# Antibody Fv recognition of a DUF6514 family protein

The target is a DUF6514 family protein from an uncultured Oscillibacter sp.

Target sequence, possibly one domain of the protein: MKEKLIASLQIACEPGLPLSLRYYLLEEVRGSGALYGIKVVEETTRAAAVAPGVTRNRQYASELIARLAGEGVTPAGLADVLAGLL

Starting Fv, with each chain numbered sequentially: VH: QVQLQESGPGLVKPSETLSLTCTVSGGSISSGYWSWIRQPPGKGLEWIGYIYSDGRANYNPSLKSRVTISVDTAKNQFSLNLNSVTAADTAVYYCARTKYSEVFGTLYPAGMDVWGQGTPVTVSS VL: DIVMTQSPLSLPVTPGEPASMSCRSSQSLLISRGVNLLDWYLQKPGQSPQLLIYLASKRASGVSDRFSGSGSGTNFTLKISRVEAEDVGVYYCMQSSGRTDTFGPGTKVDIK

This is the structural model for those sequences.
Amino acid sequence: MKEKLIASLQIACEPGLPLSLRYYLLEEVRGSGALYGIKVVEETTRAAAVAPGVTRNRQYASELIARLAGEGVTPAGLADVLAGLL
Amino acid sequence: QVQLQESGPGLVKPSETLSLTCTVSGGSISSGYWSWIRQPPGKGLEWIGYIYSDGRANYNPSLKSRVTISVDTAKNQFSLNLNSVTAADTAVYYCARTKYSEVFGTLYPAGMDVWGQGTPVTVSS
Amino acid sequence: DIVMTQSPLSLPVTPGEPASMSCRSSQSLLISRGVNLLDWYLQKPGQSPQLLIYLASKRASGVSDRFSGSGSGTNFTLKISRVEAEDVGVYYCMQSSGRTDTFGPGTKVDIK
Repeated sequence: MKEKLIASLQIACEPGLPLSLRYYLLEEVRGSGALYGIKVVEETTRAAAVAPGVTRNRQYASELIARLAGEGVTPAGLADVLAGLL
Repeated sequence: QVQLQESGPGLVKPSETLSLTCTVSGGSISSGYWSWIRQPPGKGLEWIGYIYSDGRANYNPSLKSRVTISVDTAKNQFSLNLNSVTAADTAVYYCARTKYSEVFGTLYPAGMDVWGQGTPVTVSS
Repeated sequence: DIVMTQSPLSLPVTPGEPASMSCRSSQSLLISRGVNLLDWYLQKPGQSPQLLIYLASKRASGVSDRFSGSGSGTNFTLKISRVEAEDVGVYYCMQSSGRTDTFGPGTKVDIK
């Protein structure tokens, strides 16, 4: 499984420390193709969420990750947001 | 089972750089994060820093100006460099893996569940 | 920086009896979903540290149910329901709620 950083985001939070988020494309090679997933990490707490094997389309996965990052989706919110989109 | 083993010189001269390597076996370094901890003789544990498999690291503020942690995923290893050592850097150095645990679909750091055996380092002329 | 303190620093125990020790943090370790980023480790004489408790209250794999962790926010407790001779060593708490980790100073447990 390979991880590629796609986006980083800092969000001002009230109260306290800024929310620091990283969004990764996950690649799992299967036979002649690959499955692409998503990983979100919140850096202060090191909390993470993984949604493996979301799609076989790398472009779609990258665009989905960019949208998640633009919305500031957290590890706690990843599964719910994906359930609404897929 | 995941196993960790520290390696490197046991004696380092003052002002030189301490370099240690932790080799991971029985598992992959490609995810999670990996830590260096030290323990001076007769004293408690001191966290040095941790690194993710993508190379991002965080360091103990008291050591930050002198410490670098790096990862080599191809060799399944991560390393510690501590510059400009003094006698105060004499310690047993440990590497460790941080485990994740799931709570309501979110992974949280769940402690250092695998430790190396430790390697003693003496800083002396 | 989050400062971690532990009490007592030295804890003489009698095998068969309960033991208790505390850990305090200068800032809350409680994050979302009721999670406290606080771990407990035991270092037996001459050995590497071993994880006992993570997320304040969860026992690590292979750890006896004689050990229990509790607490939230800034105040945490480790209890041993019935001390055994192999429980001798130094017990450390550690926080991981910031970008950095901090160990407490340790509680040394010895047989009376």

Every structure and binding outcome here comes from prediction, and none has been measured.

Round 1. Heavy-chain S30I with light-chain S96E is inferior by the score, and the starting design stays. Heavy-chain S30 only grazes target M1 and E3, while light-chain S96 forms a backbone hydrogen bond with target R46. A glutamate near that arginine might seem attractive, but the variant cannot be placed reliably, so its contacts offer no explanation.

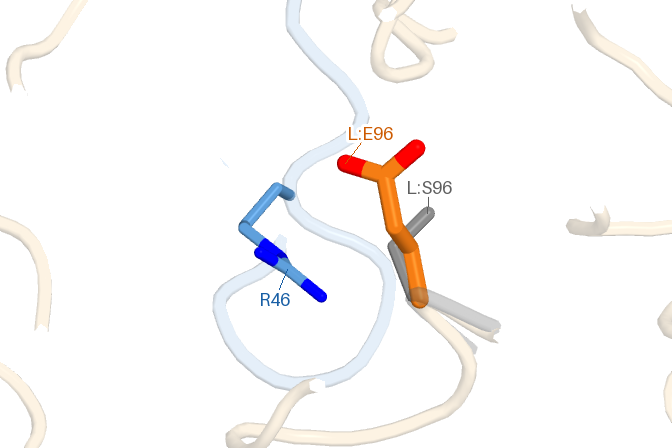
Light-chain S96E near target R46, overlaid on the earlier pose, with the old side chain gray, the new one orange and target residues blue. Only one of the repeated predictions is pictured each time, with dashes for its possible hydrogen bonds; the description keeps to bonds found in a majority of the models.

Round 2. Heavy-chain S53H/T106L is predicted to bind more tightly and becomes the best design so far. In CDR-H3, T106 merely brushes the target, whereas L106 packs against target A49 on a strand and P75 and A76 in a helix. Leucine suits this nonpolar patch and probably supplies the gain, though it is not tested alone. Heavy-chain H53, like the serine, hardly reaches target E3, and heavy-chain D54 loses its hydrogen bond to target Y24.

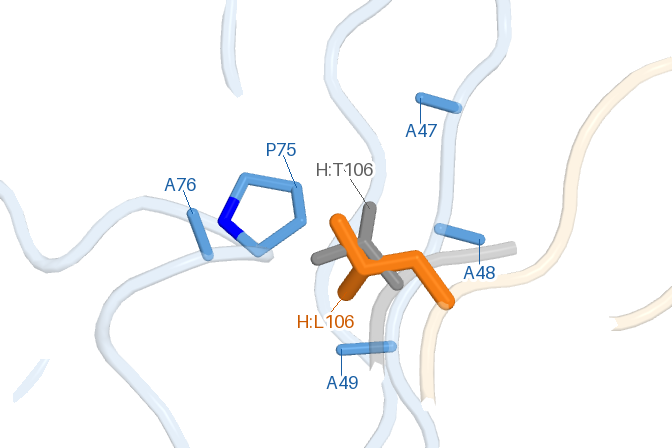
Heavy-chain T106L with target A47, A48, A49, P75 and A76.

Round 3. Heavy-chain Y52N is superior by the score and is carried forward. Neither side chain makes much contact: the tyrosine skims target R46, and the asparagine target R22 and Y24. Elsewhere, heavy-chain D54 regains its bond to target Y24, heavy-chain Y100 packs against target R46, and light-chain R99 bonds to target T44. Hydrogen bonds from heavy-chain Y33 and R56 and light-chain R33 disappear. The benefit therefore seems indirect, arising as the neighbours resettle.

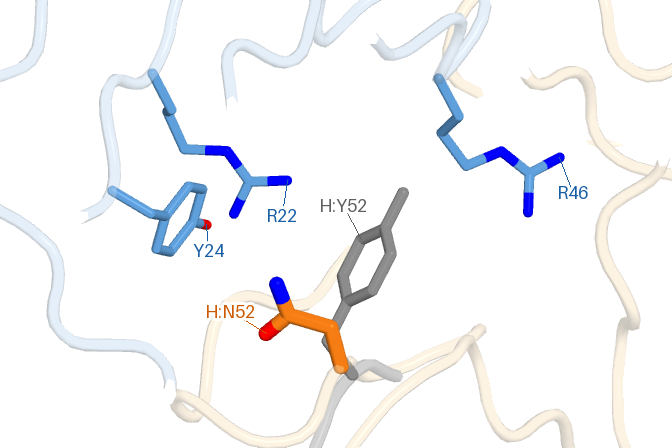
Heavy-chain Y52N with target R22, Y24 and R46.

Round 4. With heavy-chain R56G/L107S, predicted binding is weaker, and the round 3 design stands. R56 in CDR-H2 lies against the like-charged target R22 but forms a salt bridge with target E43; glycine makes no lasting contact. S107 keeps the leucine's backbone hydrogen bond and packing with target A48. Lost contact at 56 is a plausible cost, although the smaller, polar side chain at 107 may contribute.

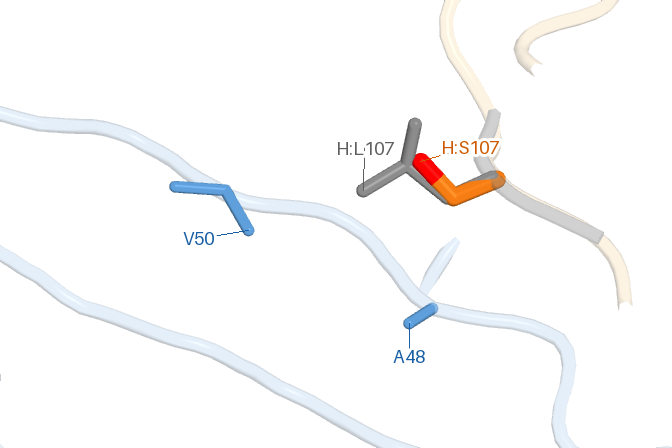
Heavy-chain L107S with target A48 and V50.

Round 5. Heavy-chain D54E/L106Y is far inferior by the score and is set aside. D54 forms a salt bridge with target R22 and a hydrogen bond with Y24, while L106 covers target A49, P75 and A76. Both replacements keep some of the original chemistry but add length or bulk, which may spoil a close fit. No dependable pose emerges to show which matters.

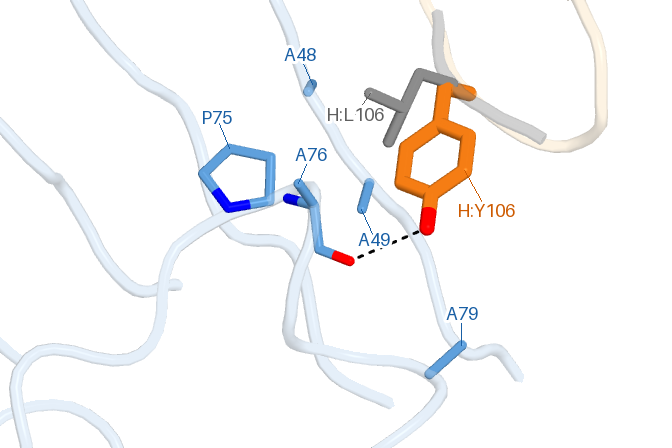
Heavy-chain L106Y with target A48, A49, P75, A76 and A79.

Round 6. Heavy-chain L107I with light-chain S96M is predicted to bind more weakly and is not kept. Isoleucine preserves the contacts with target A48. Methionine packs against target R46, which the serine by now only grazes, but heavy-chain Y100 loses both its packing and its hydrogen bond there. Light-chain R99 also loses a bond to target T44, while light-chain R33 gains one to the target A76 backbone. Methionine may be disturbing an already crowded site.

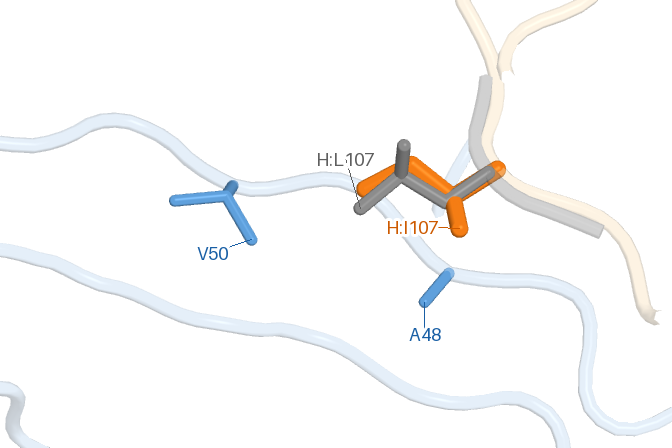
Heavy-chain L107I with target A48 and V50.

Round 7. Heavy-chain Y108F with light-chain D101E is superior by the score, making it the best design so far. Phenylalanine packs against target A47 as tyrosine does, and glutamate retains the salt bridge to target R46. The unchanged contacts do not explain the gain. Shedding a hydroxyl beside alanine could help, as could the longer reach of the acid.

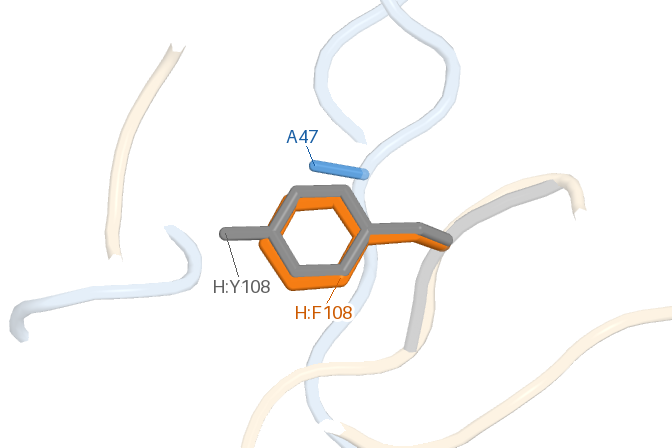
Heavy-chain Y108F with target A47.

Round 8. Predicted binding is far weaker for light-chain S96Y/R99A, so the round 7 design remains. R99 in CDR-L3 spans two target loops, packing against L17 and hydrogen bonding to the P18 backbone and to T44. Alanine leaves only a faint contact with T44, and light-chain Y96 scarcely meets target R46. Heavy-chain R56 also stops packing against target E43. Removing the arginine's network is the likelier cause, though the tyrosine may share the blame.

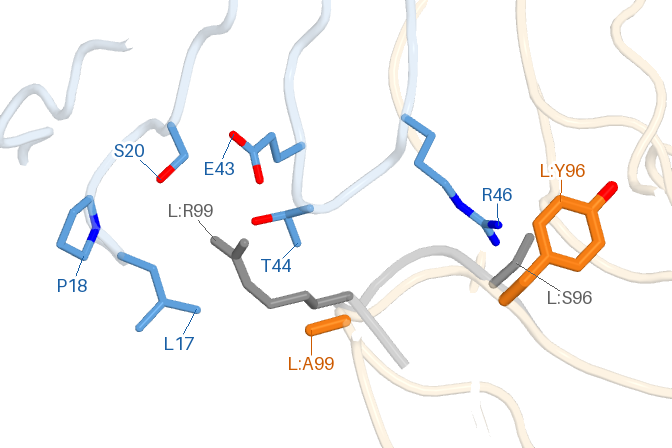
Light-chain S96Y/R99A with target L17, P18, S20, E43, T44 and R46.

Round 9. Heavy-chain Y50D with light-chain S97Y is inferior by the score and is dropped. Position 50 exchanges aromatic packing on target R46 for a salt bridge, and Y97 packs against target T44 and T45, which serine hardly reaches. Light-chain G98 gains a backbone bond to T44 as light-chain R99 loses a bond to it. Since light-chain E101 already pairs with target R46, a second acid may be worth less than the ring it displaces.

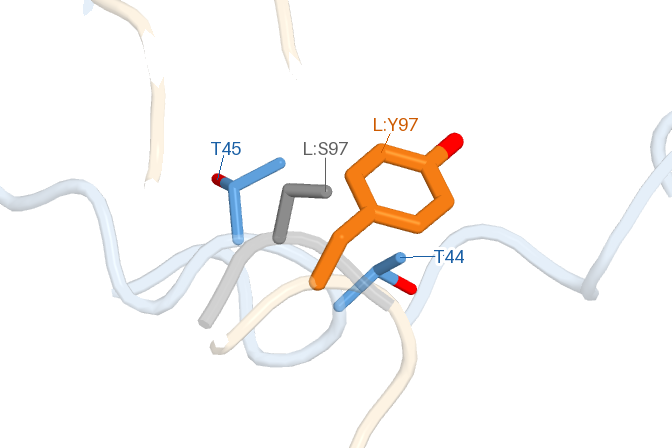
Light-chain S97Y with target T44 and T45.

Round 10. Heavy-chain D54Q with light-chain I31Y is predicted to bind far more weakly and is discarded. The Fv adopts a different pose. Neutral Q54 bonds to the backbone of target S8, in place of the aspartate's links to R22 and Y24. In CDR-L1, Y31 finds no steady partner, whereas isoleucine packs against target T45. Either loss could underlie the shift.

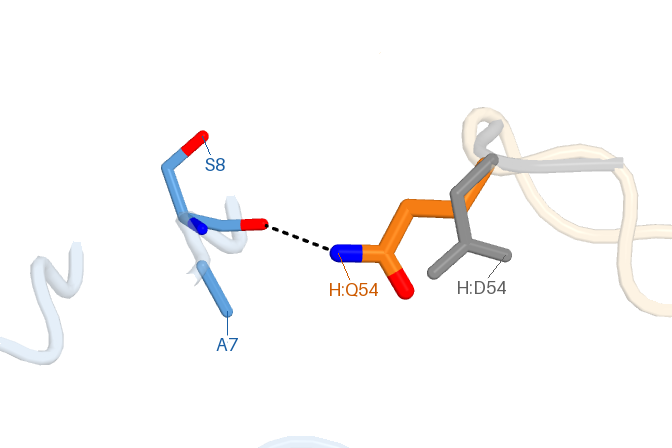
Heavy-chain D54Q with target A7 and S8, the earlier binder overlaid on the new pose.

Round 11. The score rates heavy-chain L107F with light-chain R99H inferior, and neither is retained. Phenylalanine keeps the contacts with target A48 and adds V50. Histidine holds on to target T44 through its backbone and by packing, but gives up L17 and P18, and heavy-chain R56 loses its packing on target E43. As in round 8, a shorter residue at light-chain 99 seems unable to bridge the two loops.

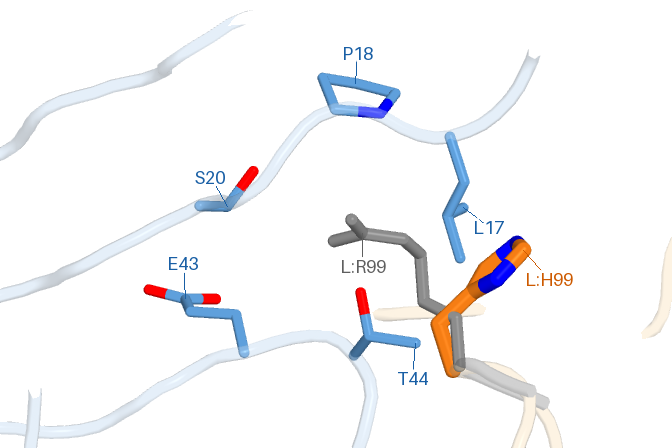
Light-chain R99H with target L17, P18, S20, E43 and T44.

Round 12. Light-chain R33K is predicted to bind more weakly, leaving the round 7 design in place. The arginine only brushes target A76, and lysine has no stable contact. Light-chain R99 loses its bond to the target P18 backbone, and heavy-chain R56 its packing on target E43. Charge alone evidently does not reproduce this arginine's role, which may be indirect.

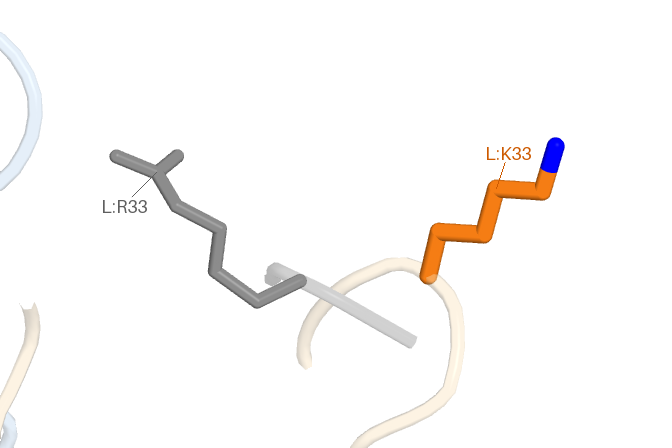
Light-chain R33K, the earlier binder overlaid on the new pose, with no target residue near enough to draw.

Round 13. Heavy-chain N52Y/R56T is superior by the score and takes over as the best design so far. The restored tyrosine now hydrogen bonds to target E3 and K39 and packs against E3 and Y24, much more than it does before round 3. Threonine keeps the packing on target R22 without the like charge, at the price of the salt bridge to E43. Light-chain R99 loses bonds to target P18 and T44. The reversal at 52 suggests that tyrosine's value depends on its neighbours, perhaps on a smaller residue at 56.

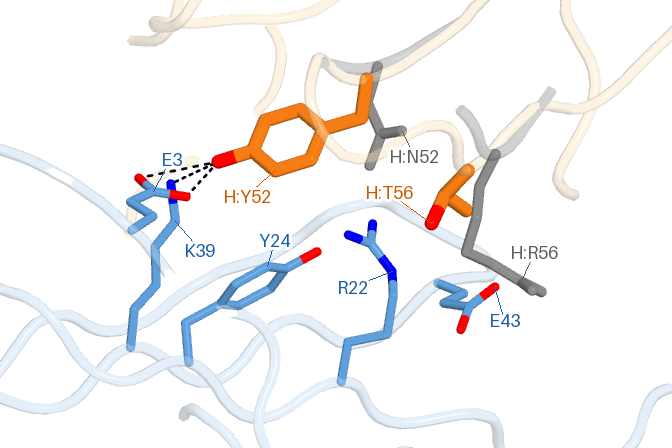
Heavy-chain N52Y/R56T with target E3, R22, Y24, K39 and E43.

Round 14. Tighter binding is predicted for heavy-chain Y100Q with light-chain S97D, and both are carried forward. Glutamine gives up the tyrosine's hydrogen bond to the target R46 backbone and only skims K39, R46 and A48. Aspartate, like serine, lies at the fringe of target T44 and T45. The gain may instead come from better seating of CDR-L3: light-chain G98 forms a backbone bond with target T44, while light-chain R99 packs against T44 and recovers its bond to P18.

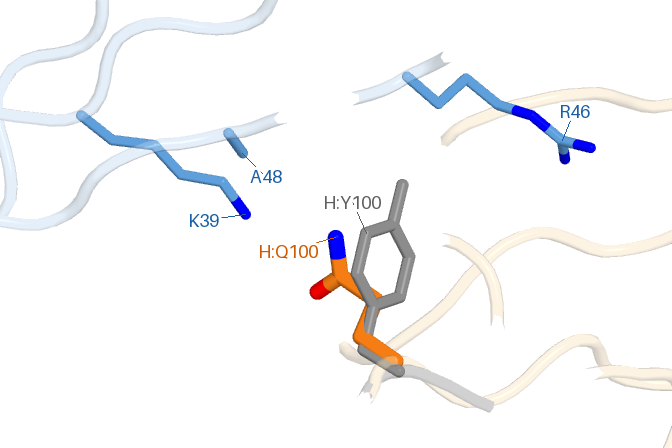
Heavy-chain Y100Q with target K39, R46 and A48.

Round 15. Heavy-chain Y52S/L107K proves far inferior by the score, and the round 14 design stays. Serine is probably too short to replace the tyrosine's contacts with target E3, K39 and Y24. Lysine introduces a charge where leucine rests against target A48. Both are plausible liabilities, but the variant's position on the target is too uncertain to confirm either.

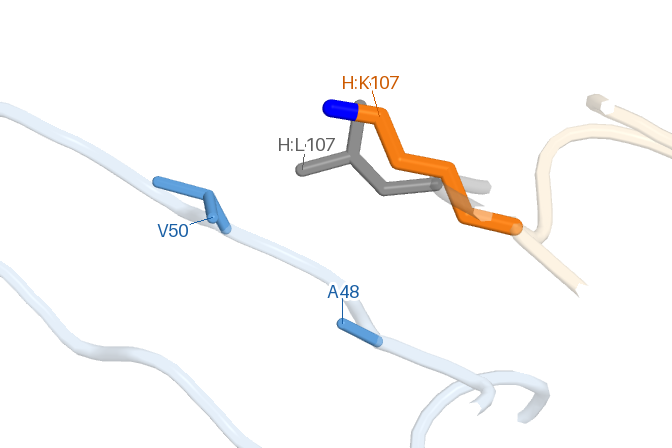
Heavy-chain L107K with target A48 and V50.

Round 16. Heavy-chain Y50S/N58R is predicted to bind far more weakly and is not adopted. S50 hydrogen bonds to target R46 in place of the ring's packing. Where N58 just grazes target E43, R58 bonds to the backbone of E43 and T44 but presses a positive charge against R46. Heavy-chain H53 loses a bond to target E3, and light-chain G98 its bond to T44. Repulsion and the missing ring, also absent in round 9, probably outweigh the new bonds.

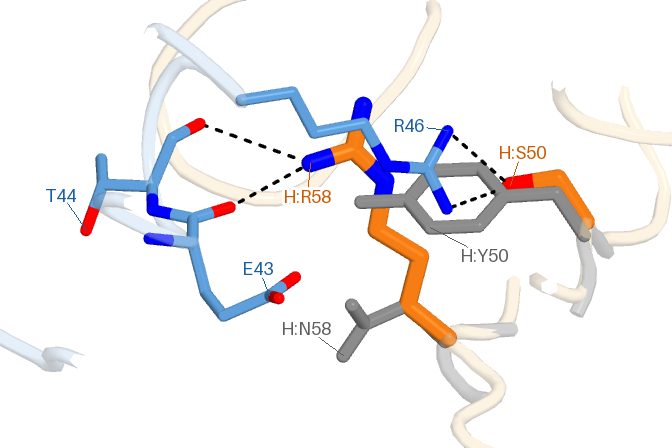
Heavy-chain Y50S/N58R with target E43, T44 and R46.

Round 17. By the score, heavy-chain D54W is far inferior, and the best design so far is unchanged. Tryptophan packs against target E3, K4 and Y24 and bonds to the E3 backbone. However, the aspartate's salt bridge to target R22 and hydrogen bond to Y24 vanish, as does the bond from heavy-chain H53 to target E3. Broader packing apparently cannot replace these polar links.

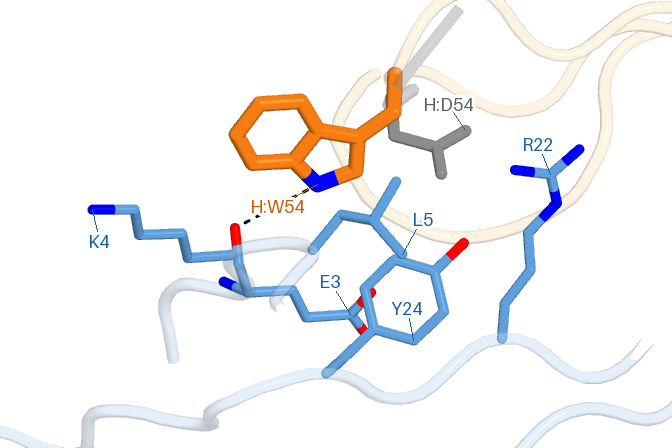
Heavy-chain D54W with target E3, K4, L5, R22 and Y24.

Round 18. Heavy-chain D54Y is also predicted to bind far more weakly and is set aside. Tyrosine lacks the charge that pairs with target R22, and no reliable pose is found. Together with the glutamate, glutamine and tryptophan variants, this suggests that the site needs both a negative charge and a short side chain.

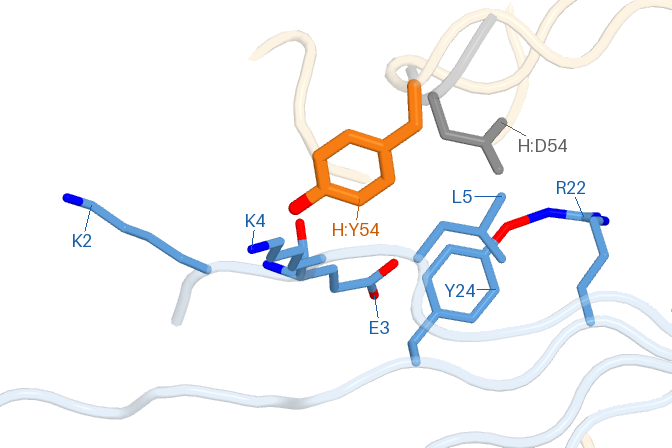
Heavy-chain D54Y, overlaid on the earlier pose, with target K2, E3, K4, L5, R22 and Y24.

The best design overall is that of round 14, which is far superior to the start by the score and has a confidently predicted interface. It carries heavy-chain S53H/R56T/Y100Q/T106L/Y108F and light-chain S97D/D101E.

Final sequence: VH: QVQLQESGPGLVKPSETLSLTCTVSGGSISSGYWSWIRQPPGKGLEWIGYIYHDGTANYNPSLKSRVTISVDTAKNQFSLNLNSVTAADTAVYYCARTKQSEVFGLLFPAGMDVWGQGTPVTVSS VL: DIVMTQSPLSLPVTPGEPASMSCRSSQSLLISRGVNLLDWYLQKPGQSPQLLIYLASKRASGVSDRFSGSGSGTNFTLKISRVEAEDVGVYYCMQSDGRTETFGPGTKVDIK

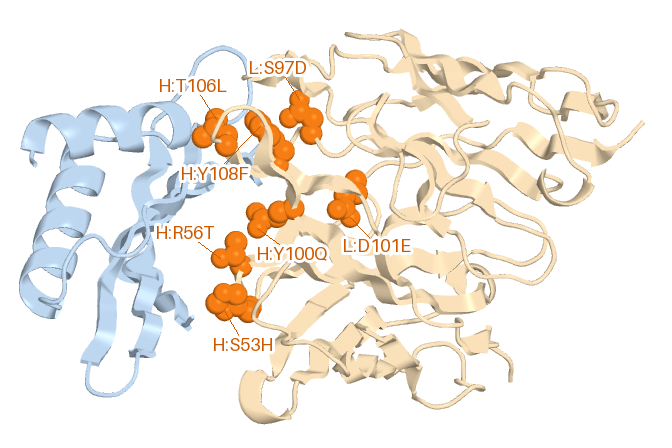
The whole final complex, with the target pale blue, the binder pale orange and side chains that differ from the start as orange spheres.

Against this target, the predictions favor a short acid at heavy-chain 54, paired with target R22 and Y24; this is the best-supported preference, since most others rest on paired replacements. Beside it, they favor tyrosine at heavy-chain 52 reaching target E3 and K39, histidine at 53 against E3, and a small, neutral threonine at 56 against R22. Target R46 is best enclosed by heavy-chain Y33, Y50 and P109, with one acid at light-chain 101.

Nonpolar side chains suit the rest of that strand and the nearby helix: heavy-chain L106 on target A49, P75 and A76, L107 on A48, and F108 on A47. The target loops are served by light-chain I31 and L37 on T45, and by a long arginine at light-chain 99 linking L17 and P18 to T44.

The predictions disfavor replacing heavy-chain D54 or light-chain R33 and, less certainly, shortening light-chain R99, enlarging light-chain S96, removing the ring at heavy-chain 50 or placing a positive charge beside target R46. New contacts tend not to pay when they cost the binder these established ones.